The target, an endonuclease from Actinomycetota: MNATTTITSKAHAAVRRYLEIKGYAVVEDGWAHGQDAVDFIARDGDALVFITTQVRDNVGEGIPEIARDRKAFERIAAAYLTDADITDCAVRLDTVSLLVIGNDRALLKHHINALGEVG

The starting binder, a nanobody: QVQLQESGGGLVQSGGSLRLSCAASRNDVRIVWVGWYRQAPGNQRELVASITSNGITKYVDSVKGRFTISRDIAENTVYLQMNSLNPEDTAVYYCKGLVEILGPLYPYWGKGTQVTVSS

Computed backbone of the complex, before any changes:
Amino acid sequence: MNATTTITSKAHAAVRRYLEIKGYAVVEDGWAHGQDAVDFIARDGDALVFITTQVRDNVGEGIPEIARDRKAFERIAAAYLTDADITDCAVRLDTVSLLVIGNDRALLKHHINALGEVG
Amino acid sequence: QVQLQESGGGLVQSGGSLRLSCAASRNDVRIVWVGWYRQAPGNQRELVASITSNGITKYVDSVKGRFTISRDIAENTVYLQMNSLNPEDTAVYYCKGLVEILGPLYPYWGKGTQVTVSS
Repeated sequence: MNATTTITSKAHAAVRRYLEIKGYAVVEDGWAHGQDAVDFIARDGDALVFITTQVRDNVGEGIPEIARDRKAFERIAAAYLTDADITDCAVRLDTVSLLVIGNDRALLKHHINALGEVG
Repeated sequence: QVQLQESGGGLVQSGGSLRLSCAASRNDVRIVWVGWYRQAPGNQRELVASITSNGITKYVDSVKGRFTISRDIAENTVYLQMNSLNPEDTAVYYCKGLVEILGPLYPYWGKGTQVTVSS
């Protein structure tokens, strides 16, 4: 519990820094509605981006795969946007996975627009 | 582009009923959430009712028991049945839709329809 909480807190901070370096403007550090939650909501230019994260510290398990739950995204996006005065811009889901591979090293995988259609 | 079009507004006597419709301009998109809002002169636009893609509805207290939001998935249309209208319900009514297009969601506003309730 304590080690996982510490790793989760460090991973959360690392993802935030990563997003900011990539030019995202973080507007919510964690946001929840009912059973649904995201780790960040950010602006990427005109787009509004909901971000879910997962961290793993067991190299043998590989980079964690984040479930692409379209219905959960739709619910939390609708809840957030009820009061937002936003129109005609993309609202998307990104995922960010971290695999801790050493004392101060992690592999990061960022899936932009994780619910995009496969052509 | 997707446009939302409201219809069904008009003049009605106190105690009367109206049914508003909100239809998308395209039938190849999926509406994942709709909120009906209203704006009286001099006031901010306020949410009155909403419905999710799976039929979960919400209402503000001032319209509970009088207004019913529903959707017709086949027609890609959302309705607001307004019963027992009173002059306080006089406003321009807008639909706001959260529309899925190839993965991302897009919020759109309709142009509004006037509802006038005479005493």

The site combined a helical stretch of the target, from R70 to T82, with the loop and strand that follow it, through V91. The target's R70 and E74 supplied charge at one end, while its F73, A77, A78, L81 and V91 formed a nonpolar surface. The nanobody met the helix with CDR1 and laid CDR3 across helix, loop and strand. Numbering is sequential along each chain and follows no antibody scheme. Every structure and outcome here was computed, not measured.

Step 1, W33→M in CDR1, was predicted to be very damaging. Methionine still lay against the target's A78, as tryptophan had, but over in CDR3, P107 lost its hydrogen bonds to target T87 and D88. A broad, rigid ring may seat the nanobody in a way that a flexible chain cannot.

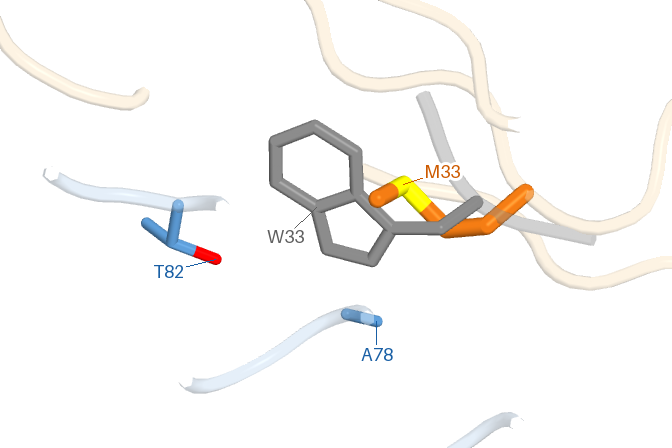
W33→M near target A78 and T82, with the old side chain gray, the new one orange and target residues blue. The close-ups each come from a single predicted structure, whose polar contacts are dashed; the text follows the consensus of the predictions, so the two can differ.

Step 2 made two CDR3 changes, L102→G/L105→Y, and predicted binding was stronger. Tyrosine kept leucine's contacts with target F73 and E74 and its backbone hydrogen bond with V91, while adding packing against V91 and hydrogen bonds to R70 and E74. A ring with a polar tip plausibly suits this border between nonpolar and charged surface. The binder's E100 lost a salt bridge, and position 102 went from grazing the target to having no lasting contact. Neither change was tested alone, and both were carried forward.

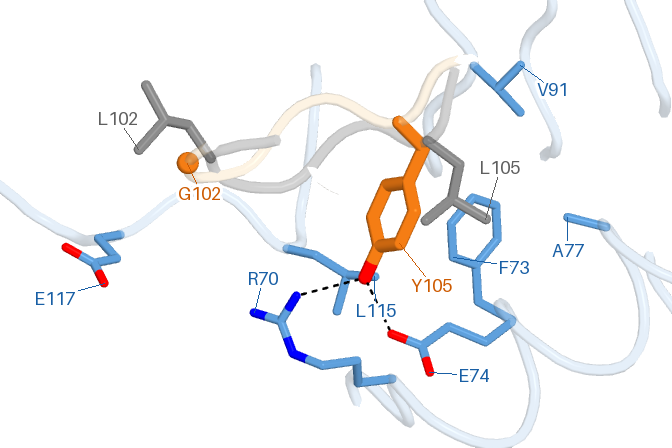
L102→G/L105→Y with target R70, F73, E74, V91 and E117.

In step 3, R30→E in CDR1 weakened predicted binding. Arginine had formed a salt bridge with the target's E74, despite sitting near the target's positive R70. Glutamate gave up that bridge and put a negative charge beside E74, the likely cost.

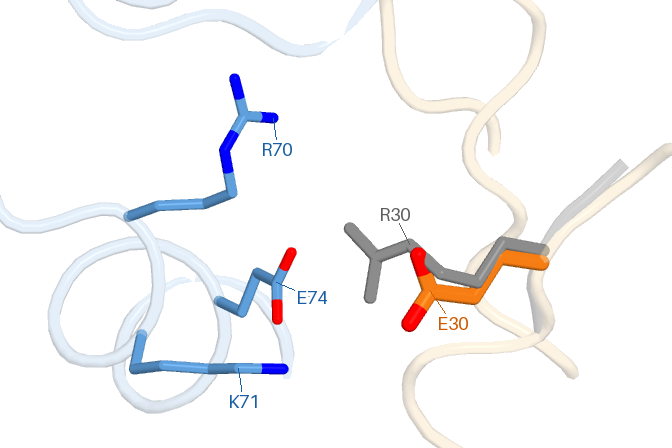
R30→E beside target R70, K71 and E74.

Step 4, V32→S/L98→F/Y108→L, was predicted to be very damaging. In CDR3, phenylalanine extended leucine's contacts with target A77 and L81 to F73 and V91, but L108 only brushed the target's D88, where tyrosine had rested. In CDR1, serine still touched target E74, though with less nonpolar surface than valine. The added contacts did not make up for whatever the combination lost.

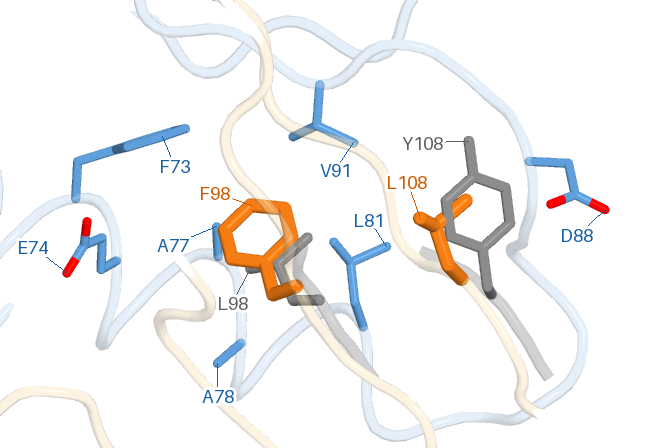
L98→F/Y108→L among target F73, A77, L81, D88 and V91.

Step 5 tried L98→F alone, which was predicted to be advantageous. The nanobody shifted, leaving F98 against target L81. The binder's W33 moved from target A78 to L81 and hydrogen bonded to T82, while binder R30 lost its salt bridge and Y37 a hydrogen bond. The ring may fit the nonpolar helix face better, though these trades do not clearly explain the gain. F98 was kept, and the result pointed to V32→S, Y108→L or both as the trouble in step 4.

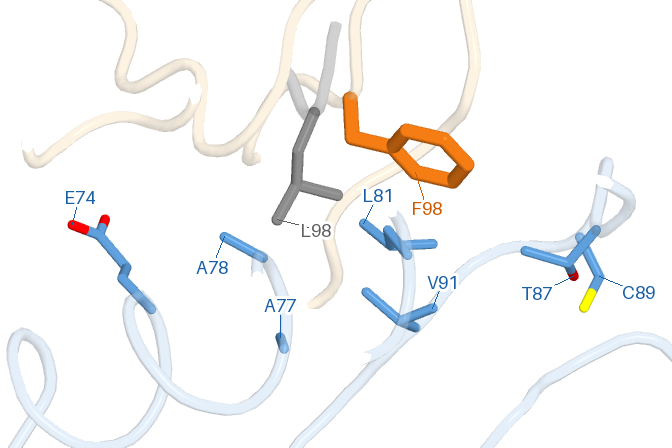
L98→F facing target A77, A78, L81 and V91.

With V32→I/N54→E/E100→L in step 6, predicted binding was weaker than for the best design so far. Isoleucine kept valine's contact with target E74, and E54 in CDR2 settled against target R75. In CDR3, leucine still touched target R70 but could not replace glutamate's salt bridge to it. That lost charge pair is one possible cause.

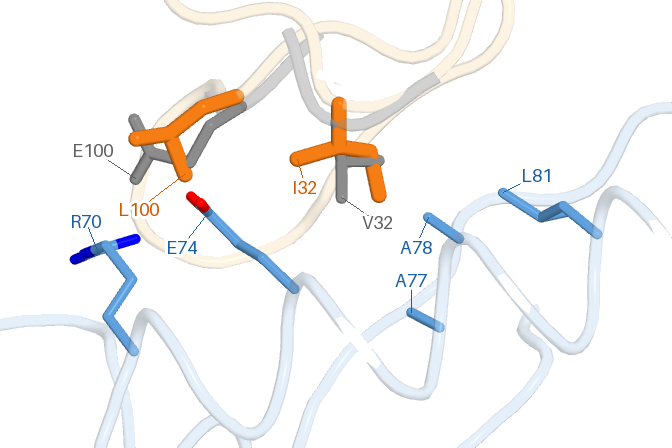
V32→I/E100→L near target R70 and E74.

Step 7, W33→L, made predicted binding much weaker. Leucine lay against target A78 and L81 but had no way to keep tryptophan's hydrogen bond to T82, and the binder's K96 lost a salt bridge with target D88. As with methionine, nonpolar character alone seemed insufficient here.

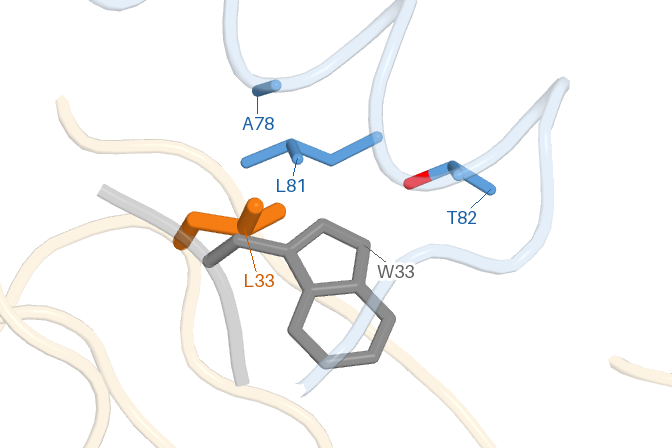
W33→L with target A78, L81 and T82.

Step 8 combined R30→Q/K58→D/P107→Y and was predicted to be damaging. In a shifted pose, tyrosine spread over the target's L81 and I86 through C89, forming a backbone hydrogen bond with C89. However, Q30 let go of target R70, and D58 in CDR2 lost lysine's contact with target T82. Those losses may have outweighed the wider CDR3 contact, or the tyrosine may have carried a cost of its own.

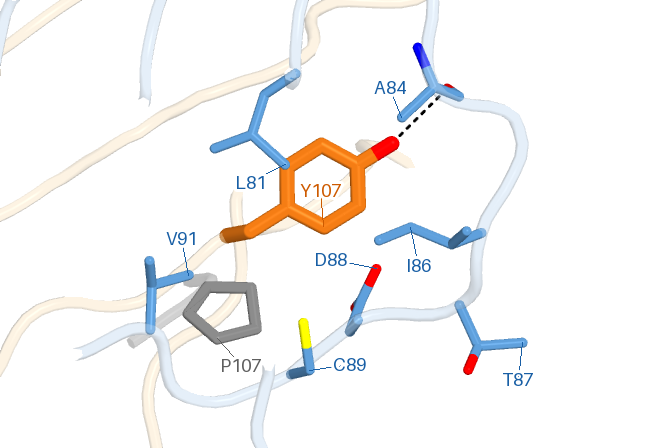
P107→Y alongside target L81, A84 and I86 through C89.

In step 9, W33→T/Y105→I was predicted to be very damaging. The nanobody could not be placed reliably, so its new contacts were unknown. The changes removed two aromatic side chains, one that had hydrogen bonded to target T82 and another to target R70 and E74, probably taking away two anchors at once.

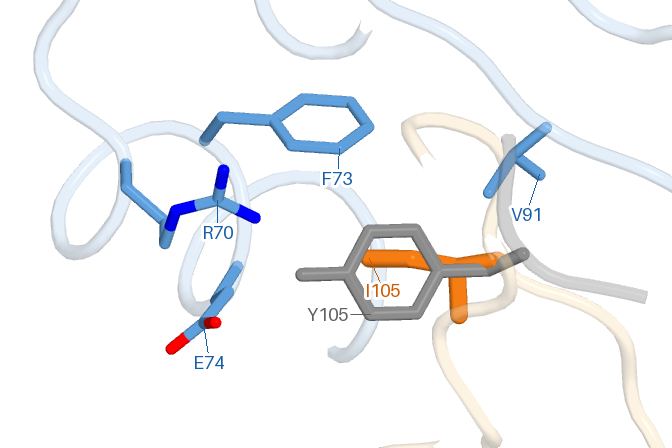
Y105→I with target R70, F73, E74 and V91.

Step 10, T52→I in CDR2, gave weaker predicted binding. Both side chains touched target A78, but CDR1 rearranged: W33 exchanged its hydrogen bond to target T82 for one to the backbone of E74, and the binder's V32 lost contact with that same glutamate. The bulkier isoleucine may have disturbed its neighbors.

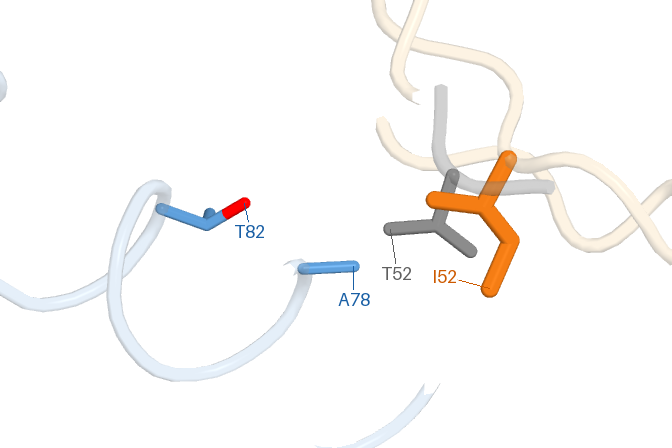
T52→I next to target A78 and T82.

After G103→L in step 11, predicted binding was much weaker. This CDR3 glycine had only skimmed target N113, L115 and G116, and the leucine variant had no dependable pose. Glycine fits tight spaces and allows unusual backbone angles, and the loop may have needed either property.

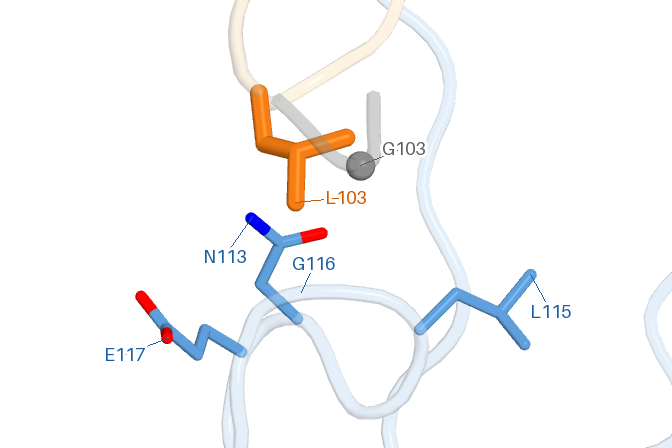
G103→L near target N113, L115, G116 and E117.

Step 12 changed CDR3 with E100→D/P104→Y/P107→E, a set predicted to be very damaging. Aspartate kept the salt bridge to target R70 but sat close to the negative E74. Tyrosine added a hydrogen bond to target R92, while position 107 left target D88 and C89 for L81. The pose moved, and the binder's W33 lost its hold on target L81 and T82. Placing acids beside a like charge and a nonpolar side chain may have contributed.

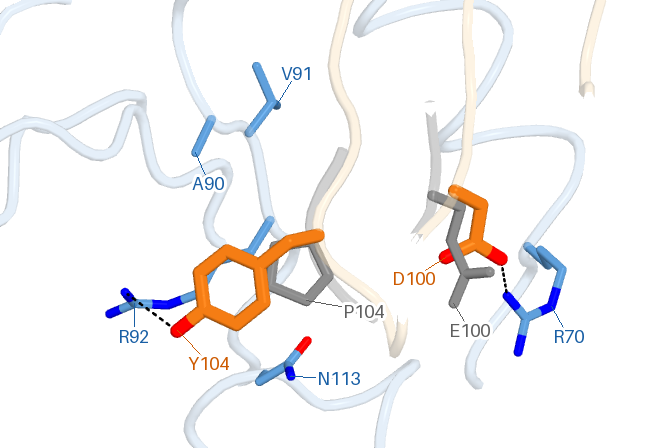
E100→D/P104→Y with target R70, R92 and N113.

In step 13, F98→I left predicted binding much weaker. Isoleucine still touched target L81 and also reached A78, but the nanobody shifted and its W33 lost the hydrogen bond to target T82. Other hydrogen bonds formed, so the contacts alone did not explain the size of the drop. A flat ring may simply fit this helix better than a branched chain.

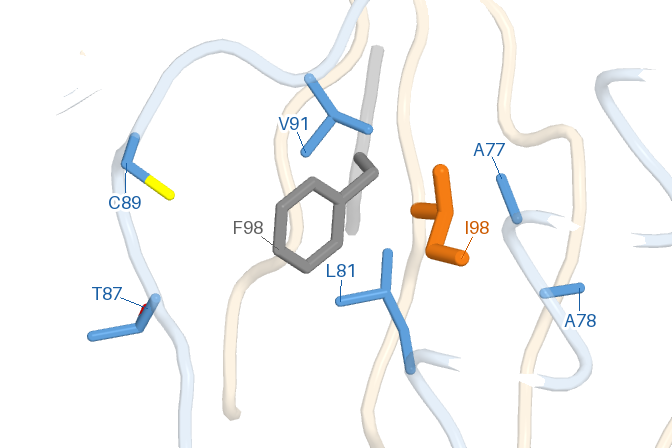
F98→I facing target A77, A78 and L81.

Step 14, S50→R/Y106→F/P107→D, was predicted to be very damaging. Arginine in CDR2 found no lasting partner where serine had grazed target T82, and phenylalanine kept tyrosine's contact with target A90. In a shifted pose, D107 gained a backbone hydrogen bond with target C89 but lay against L81. As in step 12, an acid on that nonpolar surface was a suspect, though it was not tested alone.

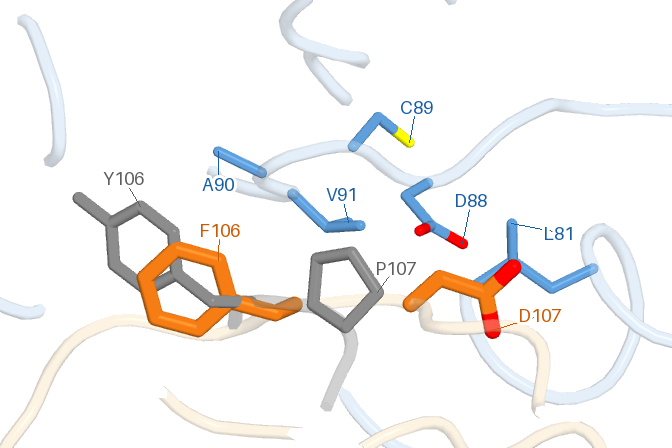
Y106→F/P107→D beside target L81, C89 and A90.

Step 15 made the single change Y105→K, and predicted binding was much weaker. No reliable pose emerged. Lysine might seem a natural partner for the target's E74, but tyrosine had also bonded to the positive R70 and covered F73 and V91. A flexible, positively charged chain probably could not fill all those roles.

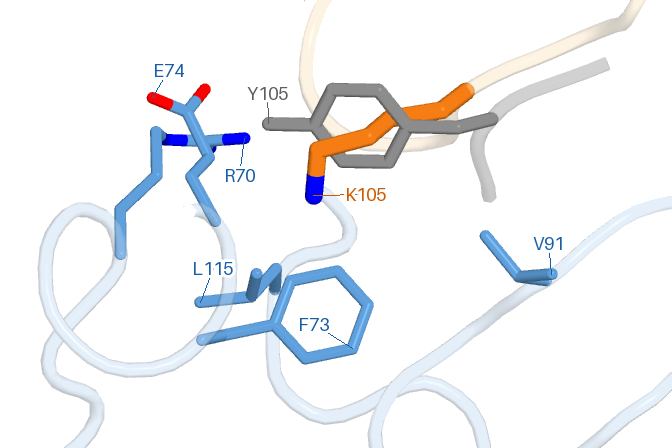
Y105→K laid onto the earlier design's pose, with target R70, F73, E74 and V91.

Step 16, V32→I/T57→I/P107→L, was predicted to be advantageous. Leucine nestled against target L81, I86 and C89 and formed a backbone hydrogen bond with C89. Unlike proline, it has a backbone NH to offer, and unlike the acids, it matches the nonpolar surroundings. I32 still touched target E74, and position 57 in CDR2 stayed without a lasting contact. As the pose shifted, the binder's R30 regained its salt bridge to target E74, and framework Y37 its hydrogen bond to target T82. The contacts suggested a role for L107 without isolating it, and all three changes joined the best design so far.

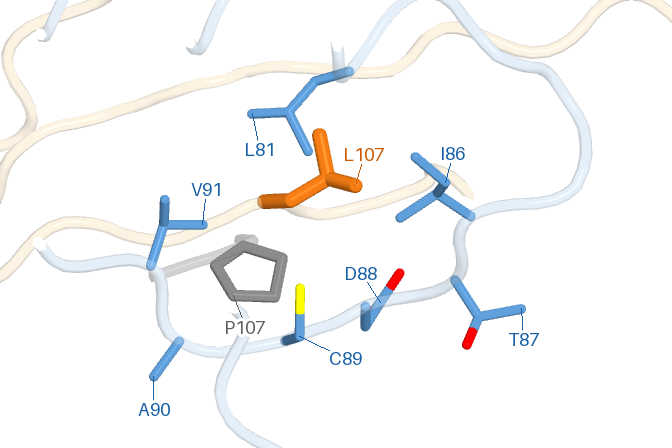
P107→L among target L81, I86, T87, D88 and C89.

In step 17, W33→Y was predicted to be tolerated, with little difference either way. Tyrosine preserved the packing against target A78 and T82 and added a hydrogen bond to T82. This supported the idea that the position favors an aromatic ring. With no clear gain, W33 stayed.

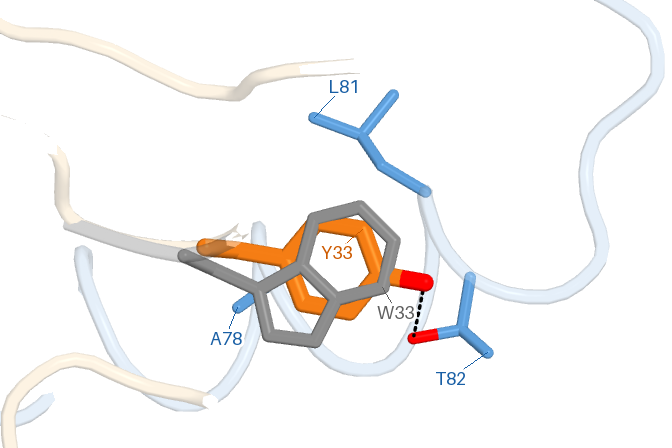
W33→Y with target A78, L81 and T82.

Step 18, R30→S/F98→W/L107→I, made predicted binding much weaker. Serine lost the salt bridge to target E74. Tryptophan touched the same target residues that F98 had by then come to cover: F73, E74, A77, A78, L81 and V91. Isoleucine kept the backbone bond with target C89 but traded I86 for V91. The lost bridge, crowding by the larger ring or the different branching could each have contributed.

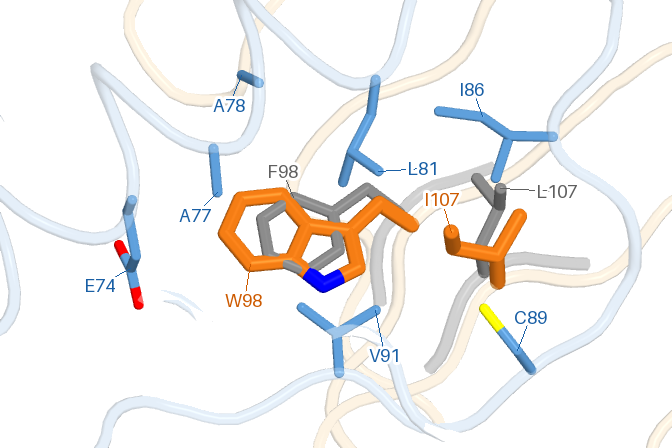
F98→W/L107→I with target E74, A77, A78, L81, I86, C89 and V91.

The best design overall came from step 16 and carried V32→I/T57→I/L98→F/L102→G/L105→Y/P107→L. Its predicted binding was much stronger than the starting nanobody's, and its interface was modelled with confidence.

Its sequence: QVQLQESGGGLVQSGGSLRLSCAASRNDVRIIWVGWYRQAPGNQRELVASITSNGIIKYVDSVKGRFTISRDIAENTVYLQMNSLNPEDTAVYYCKGFVEIGGPYYLYWGKGTQVTVSS

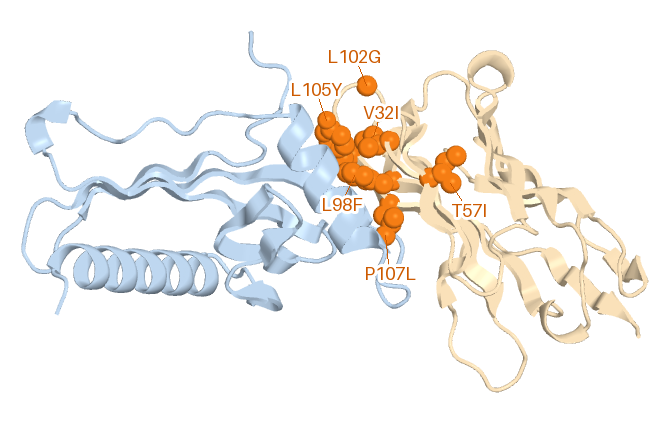
The final complex, with the target pale blue, the binder pale orange and side chains that differ from the start as orange spheres.

Against this target, the predictions favored aromatic binder residues along the helix: tryptophan or tyrosine at 33 over target A78 and T82, phenylalanine at 98 on the nonpolar face around target L81, and tyrosine at 105, covering target F73 and V91 while bonding to R70 and E74. They also favored a CDR3 whose backbone paired with target C89 and V91, with leucine at binder position 107 against target L81 and I86. The gains with Y105 and L107 both came alongside other changes. Around this core, the binder's R30 paired with target E74, and its Y37, K96 and W109 hydrogen bonded to the target's backbone at the helix end and in the loop.

The predictions argued against nonaromatic replacements at binder positions 33, 98 and 105, a negative charge at 30, and added bulk at T52 or G103. With less certainty, because they were tried only in combinations, they also disfavored acids at 107, tryptophan at 98 and replacing E100. Extra contacts were often not enough: the favored designs matched each side chain's shape and polarity to the surface beneath it.